The starting design is a 121-residue nanobody (VHH) that sits against a helical stretch of an ArnR1-like winged helix-turn-helix domain-containing protein from unclassified Nitrososphaerota. All structures and binding outcomes here are computed predictions, not measurements.

Target sequence: MHSRDSQEIIAEILRGSLSSVNLTRIIYKVCLTYAQTKKYLQLLQKNDLIKYDNRIKLYVTTDKGKKYLQIYDEIAQSLSRRQLENIKEMSYTPENKR

Starting nanobody: QVQLVESGGRLVQTGGSLRLSCAASGDLSGLRNMGWFRQAPGKEREFVAAISASEGLTYYADSVAGRFTISRDNAKNTVALQMNSLKPEDTAIYYCAAVVRRSDGTLVAYWGQGTQVTVSS

Numbering is sequential along each chain and follows no antibody scheme. The binder's Asn33, Phe37, Phe47, Ala50, Ser52, Leu57 and Tyr59 cover a hydrophobic strip formed by the target's Tyr68, Ile71, Tyr72, Ile75 and Leu79. Alongside it, binder Arg32 and Arg101 form salt bridges with target Glu74, and binder Glu55 forms one with target Lys67.

Each design is made from and compared with the best so far, which I call the parent. Changes are always in the binder.

## Design 1: positions 55 and 101

Relative to the parent, changing glutamate 55 to asparagine and arginine 101 to isoleucine greatly weakens the predicted association. Glu55 in CDR2 and Arg101 in CDR3 pair with the target's Lys67 and Glu74, respectively, and both replacements are neutral. The variant has no reliable pose. Losing two salt bridges is a plausible cause, though their effects can't be separated.

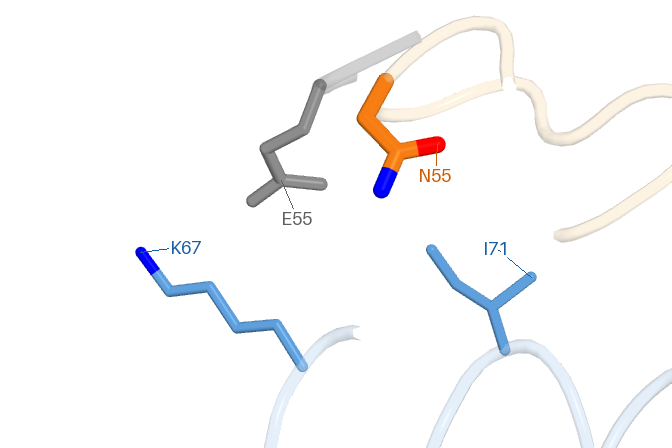
Glutamate 55 to asparagine, with the old side chain in gray, the new one in orange and target Lys67 and Ile71 in blue. Throughout, dashed lines are the polar contacts of just the one model drawn; the text follows the consensus of the predictions, so the two can differ.

## Design 2: position 33

Changing asparagine 33 to histidine is predicted to stabilize the complex. Asn33 in CDR1 rests against target Ile71 and Ile75. In a shifted pose, histidine keeps both contacts and adds Glu74. Its larger, polar ring probably suits this border between hydrophobic and charged surface. This design becomes the parent.

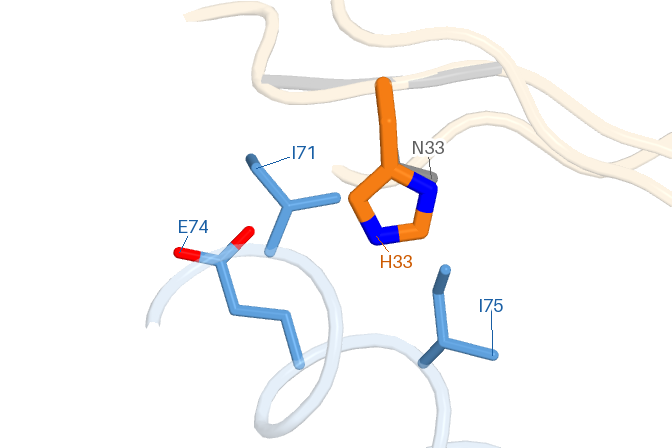
Asparagine 33 to histidine beside target Ile71, Glu74 and Ile75, with the old binder overlaid on the new pose.

## Design 3: position 55

Once glutamate 55 is changed to aspartate, the nanobody is predicted to be a much weaker binder. The pose moves, and the salt bridge to target Lys67 dwindles to a glancing contact. Aspartate has the same charge but one less methylene, which suggests that reach matters here.

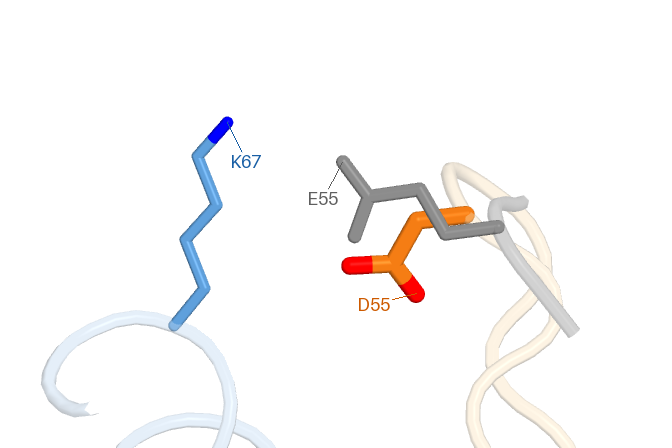
Glutamate 55 to aspartate beside target Lys67.

## Design 4: position 107

Changing leucine 107 to tryptophan sharply weakens the modelled association. In the parent, this CDR3 leucine lies against target Glu74. With tryptophan, no dependable pose emerges, perhaps because the rigid double ring is too bulky for that space.

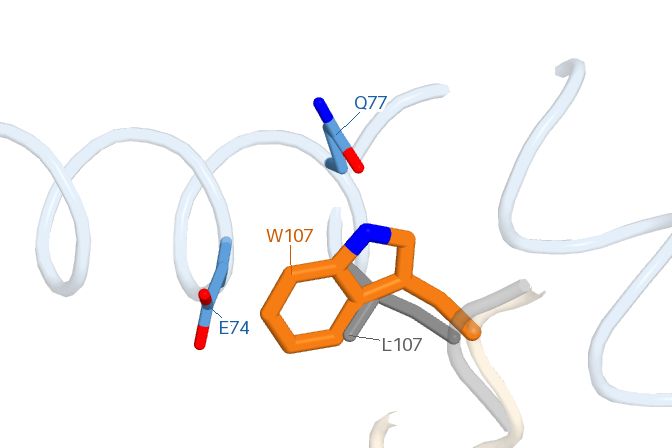
Leucine 107 to tryptophan, overlaid on the parent's pose near target Glu74 and Gln77.

## Design 5: positions 32 and 108

The predicted outcome of changing arginine 32 to tyrosine and valine 108 to phenylalanine is a strongly destabilized complex. Arg32 in CDR1 lies against target Ile71 and forms a salt bridge with Glu74, while Val108 in CDR3 contacts target Met90. The variant can't be placed with confidence. Either the lost charge or the added aromatic bulk could be responsible.

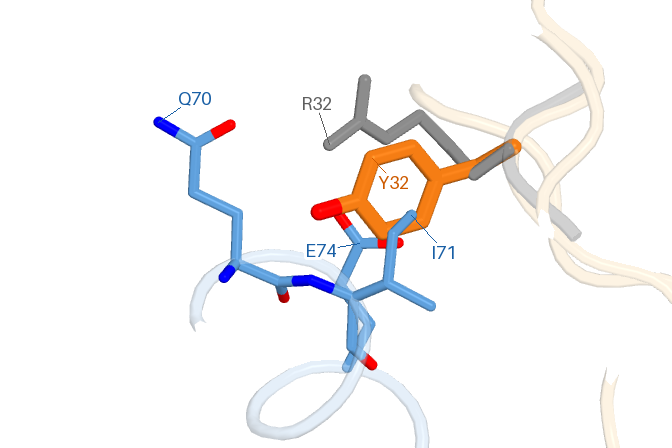
Arginine 32 to tyrosine, overlaid on the parent's pose near target Gln70, Ile71 and Glu74.

## Design 6: position 59

With tyrosine 59 changed to arginine, the nanobody is expected to bind far more weakly. Tyr59 in CDR2 nestles among target Tyr68, Ile71, Tyr72 and Ile75 and hydrogen bonds to the Tyr68 backbone. Arginine yields no trustworthy pose. A flexible, charged side chain is probably a poor substitute for a ring in such hydrophobic surroundings.

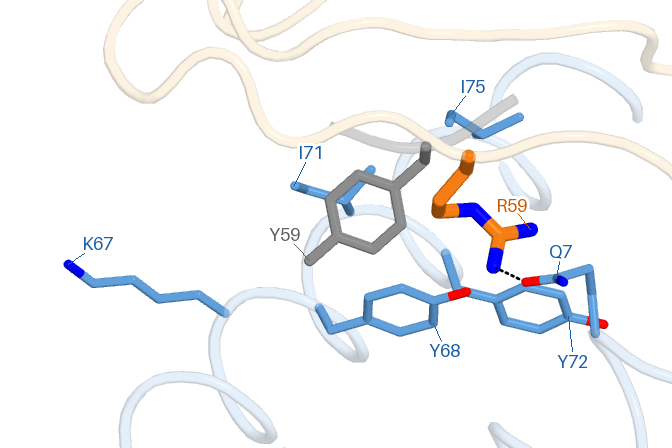
Tyrosine 59 to arginine among target Tyr68, Ile71, Tyr72 and Ile75.

## Design 7: positions 32 and 55

Compared with the parent, changing arginine 32 to threonine and glutamate 55 to lysine greatly weakens the predicted association. Threonine can't replace the salt bridge to target Glu74, and lysine puts a positive charge where target Lys67 had a negative partner. Either could explain why the variant's placement is unresolved.

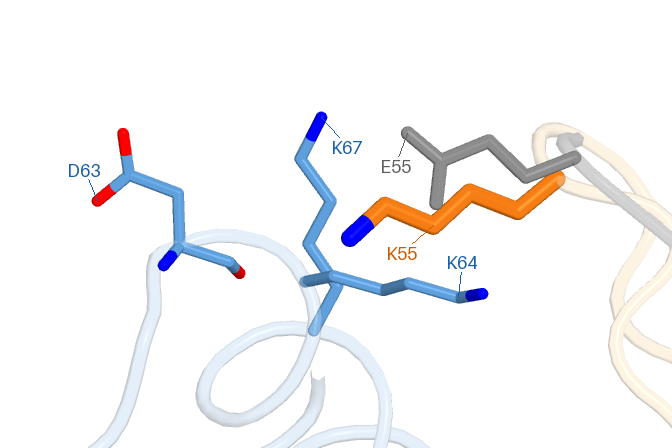
Glutamate 55 to lysine, overlaid on the parent's pose near target Asp63, Lys64 and Lys67.

## Design 8: positions 58 and 101

Changing threonine 58 to arginine and arginine 101 to threonine strongly destabilizes the modelled complex. Thr58 in CDR2 only grazes target Tyr68, whereas Arg101 has a salt bridge to Glu74. No convincing pose remains. The missing bridge is a natural suspect, but the large new side chain at 58 may also interfere.

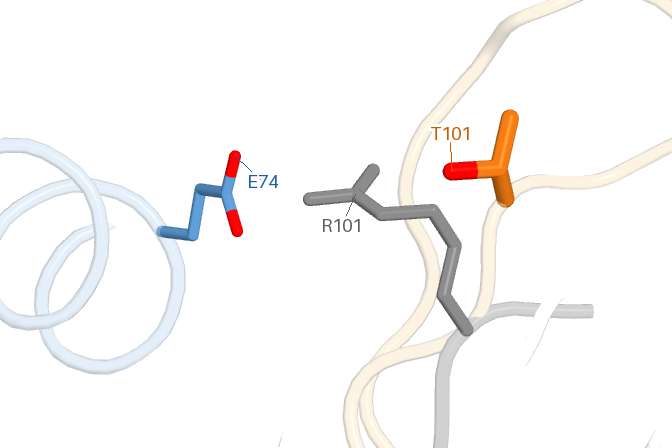
Arginine 101 to threonine beside target Glu74.

## Design 9: positions 33 and 109

Once histidine 33 and alanine 109 are both changed to aspartate, the nanobody becomes a far weaker binder in the prediction. His33 contacts target Ile71, Glu74 and Ile75, and Ala109 in CDR3 contacts target Ile87. The variant lacks a reliable pose. Both new charges would face hydrophobic surface, and Asp33 might also be repelled by Glu74.

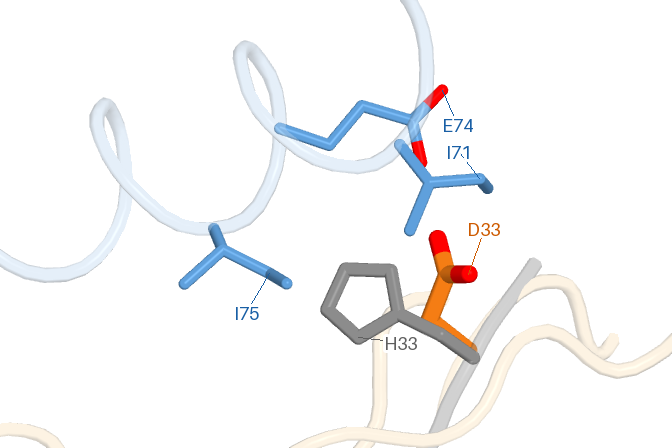
Histidine 33 to aspartate, overlaid on the parent's pose near target Ile71, Glu74 and Ile75.

## Design 10: position 57

Relative to the parent, changing leucine 57 to isoleucine weakens the predicted association. Leu57 in CDR2 lies against target Lys64, Lys67 and Tyr68, and isoleucine loses the Lys67 contact. The two are isomers, so shape is the likely issue: isoleucine branches closer to the backbone and may cover this patch less well.

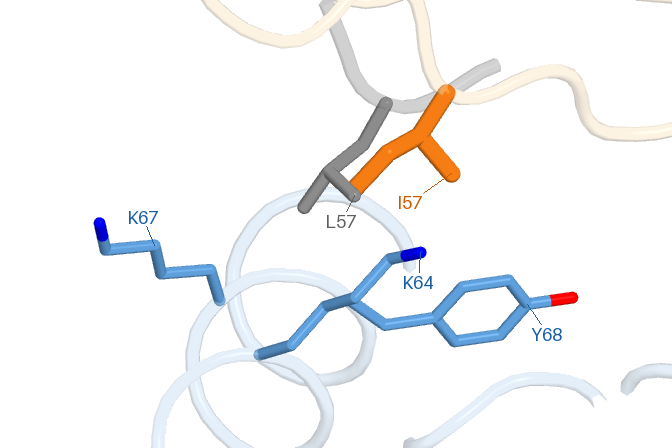
Leucine 57 to isoleucine beside target Lys64, Lys67 and Tyr68.

## Design 11: positions 32 and 107

The computed outcome of changing arginine 32 to leucine and leucine 107 to tyrosine is a much less stable complex. Both original residues contact target Glu74, and the variant has no well-defined pose. Leucine might still cover target Ile71 but can't form a salt bridge, while tyrosine may crowd the site as tryptophan seemed to. Neither effect is isolated.

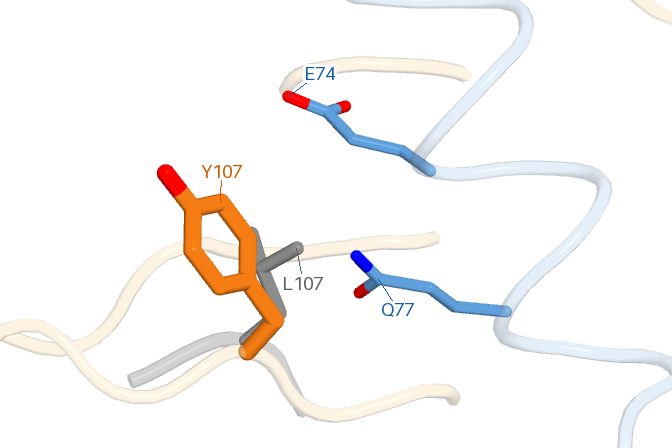
Leucine 107 to tyrosine, overlaid on the parent's pose near target Glu74 and Gln77.

## Design 12: positions 59 and 104

With tyrosine 59 changed to phenylalanine and aspartate 104 to serine, the nanobody is predicted to be a tighter binder. The pose shifts, and Phe59 gives up the hydrogen bond to the backbone of target Tyr68 while keeping its contacts with Tyr68, Ile71, Tyr72 and Ile75. In CDR3, Asp104 had no consistent target contact, and Ser104 just brushes target Asn96.

The hydroxyl at 59 appears dispensable, although the gain can't be assigned to either change. Both carry forward in the new parent.

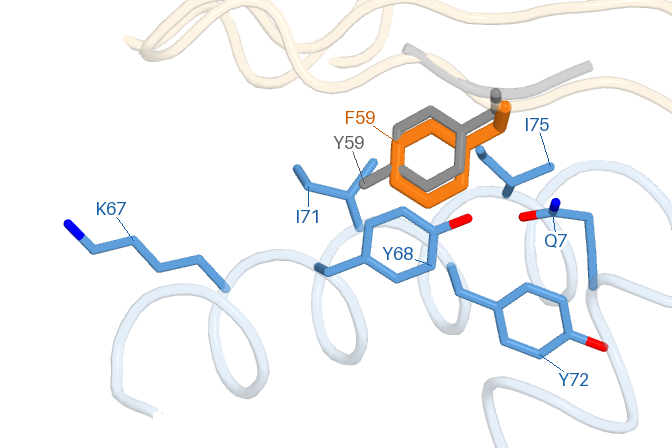
Tyrosine 59 to phenylalanine among target Tyr68, Ile71, Tyr72 and Ile75.

## Design 13: position 57

Changing leucine 57 to glycine greatly weakens the modelled association. It removes the side chain that covers target Lys64, Lys67 and Tyr68, and the binder's placement becomes uncertain. The lost packing is a likely reason, and glycine may also loosen CDR2.

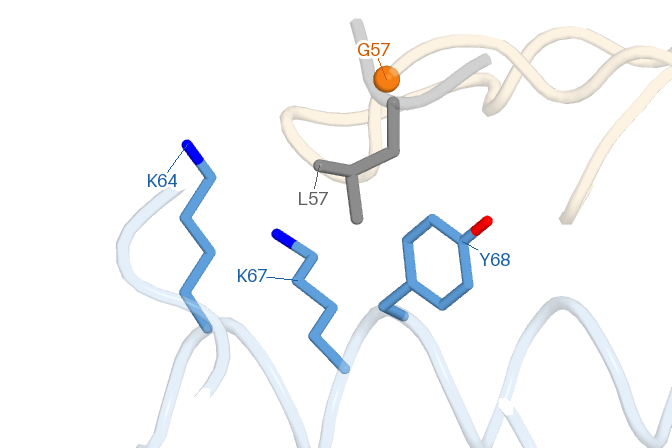
Leucine 57 to glycine beside target Lys64, Lys67 and Tyr68.

## Design 14: positions 32 and 107

Changing arginine 32 to lysine and leucine 107 to valine is predicted to destabilize the complex severely. Lysine keeps the salt bridge to target Glu74 and a hydrogen bond to Gln70 that Arg32 makes in this parent, but loses the packing against Ile71 and Glu74. The shorter Val107 no longer rests on Glu74 or makes any persistent target contact.

As the pose shifts, binder His33 also loses target Ile75, and binder Ser52 loses Ile71. Preserving charge seems insufficient when the surrounding packing goes.

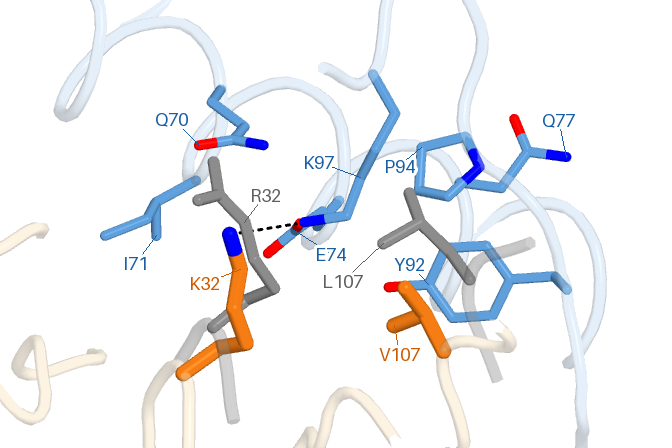
Arginine 32 to lysine and leucine 107 to valine, with target residues including Gln70, Ile71, Glu74 and Gln77.

## Design 15: positions 57 and 107

Once leucine 57 is changed to methionine and leucine 107 to isoleucine, the nanobody is expected to bind more tightly. In a shifted pose, Met57 keeps leucine's contacts with target Lys64, Lys67 and Tyr68. Ile107 only skims target Glu74 and Arg81, where leucine packed against Glu74.

Flexible methionine may fit well along the lysines' hydrocarbon stems, but the contacts don't clearly explain the gain or say which change provides it. This design becomes the parent.

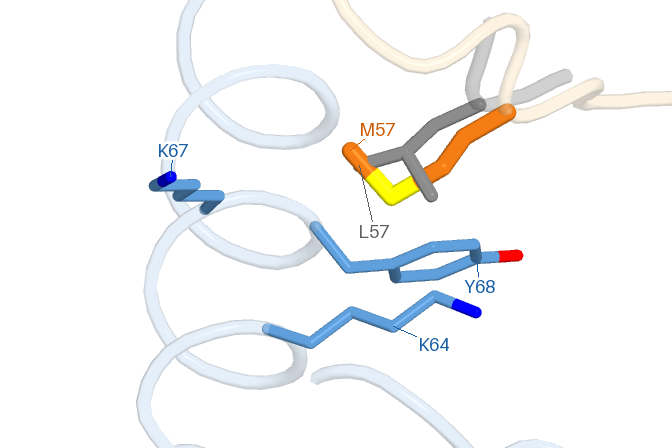
Leucine 57 to methionine beside target Lys64, Lys67 and Tyr68.

## Design 16: positions 33 and 109

Relative to the parent, changing histidine 33 to phenylalanine and alanine 109 to threonine leaves the predicted association about the same. Phe33 still contacts target Ile71, Glu74 and Ile75 but lacks the hydrogen bond to Glu74 that His33 makes in this parent. Thr109 packs against and hydrogen bonds to target Ser78, which alanine hardly reached. The two effects may cancel, or both may be small. Neither change is kept.

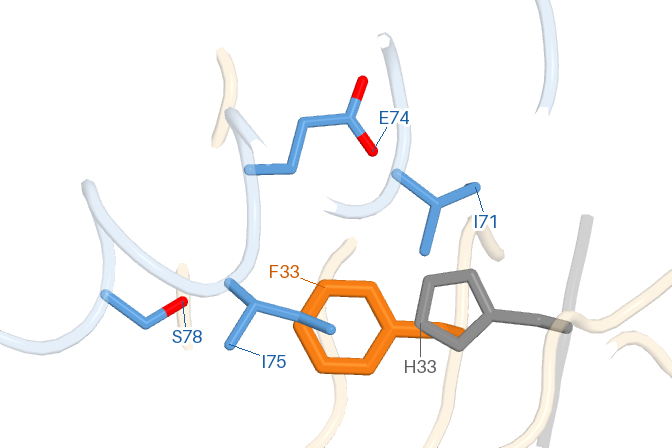
Histidine 33 to phenylalanine near target Ile71, Glu74, Ile75 and Ser78.

## Design 17: position 55

Changing glutamate 55 to aspartate, now in the current parent, strongly destabilizes the predicted complex. This time the salt bridge to target Lys67 survives. However, the pose shifts, binder Arg32 and Ser52 come off target Ile71, and binder Met57 comes off Lys67. Together with design 3, this suggests that the shorter side chain struggles to hold the bridge and the neighboring packing at once.

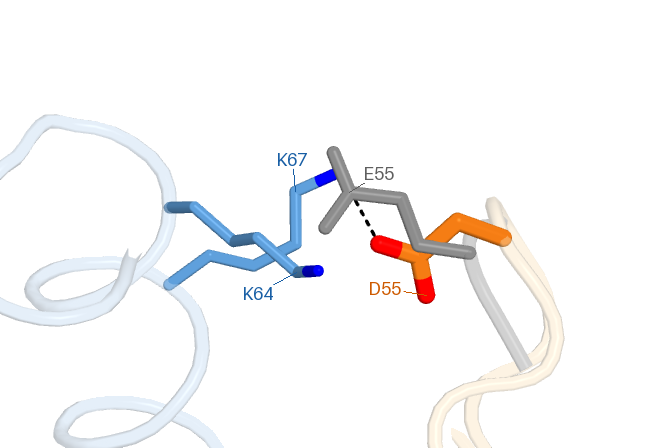
Glutamate 55 to aspartate beside target Lys64 and Lys67.

## Design 18: positions 52 and 59

With serine 52 changed to tyrosine and phenylalanine 59 to isoleucine, the nanobody is modelled as a far weaker binder. Ser52 in CDR2 sits against target Ile71, and Phe59 spans Tyr68, Ile71, Tyr72 and Ile75. The variant has no credible pose. Tyrosine may be too large for the first site, isoleucine may underfill the second, or both.

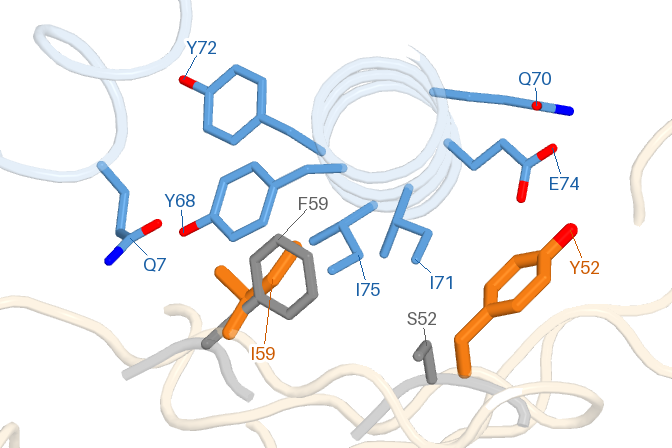
Phenylalanine 59 to isoleucine and serine 52 to tyrosine, with target residues including Tyr68, Ile71, Tyr72 and Ile75.

## What this target wants

The best design overall is design 15, which carries His33, Met57, Phe59, Ser104 and Ile107. It is predicted to bind far better than the starting design, and its interface is modelled with confidence.

Final nanobody: QVQLVESGGRLVQTGGSLRLSCAASGDLSGLRHMGWFRQAPGKEREFVAAISASEGMTFYADSVAGRFTISRDNAKNTVALQMNSLKPEDTAIYYCAAVVRRSSGTIVAYWGQGTQVTVSS

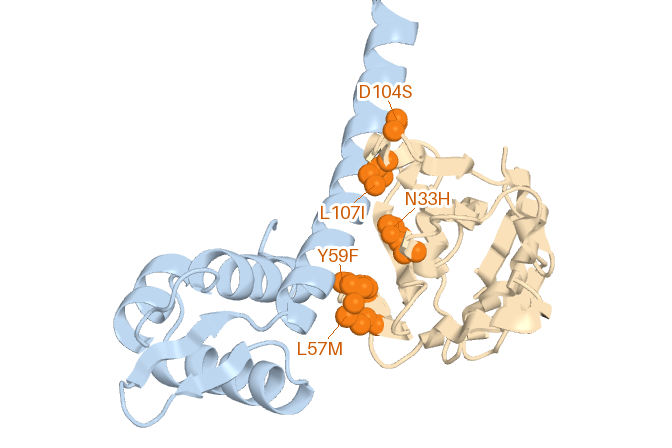
The final complex, with the target in pale blue, the binder in pale orange and side chains that differ from the start as orange spheres.

The predictions favor close packing over the target's hydrophobic strip. That means an aromatic ring at binder position 59, methionine or leucine at 57, and a ring at 33, where histidine is the only change shown to help on its own. The binder's Phe47, Ala50 and Ser52 add contacts with target Ile75 and Ile71, and its Phe37 covers Leu79.

Beside the strip, they favor long charged side chains: Glu55 for target Lys67, and Arg32 for target Glu74. Keeping Arg101 also looks prudent, though neither arginine was changed alone. Position 107 seems to suit leucine or isoleucine. Further out, binder Asp62 and Glu44 hydrogen bond to target Ser6 and Gln83, respectively, but their importance is untested.

The predictions argue against shortening Glu55, putting glycine or isoleucine at 57, introducing charge onto the hydrophobic strip, and placing a bulky aromatic at 107. Even conservative changes can fare badly here, so side-chain length and shape appear to matter alongside charge.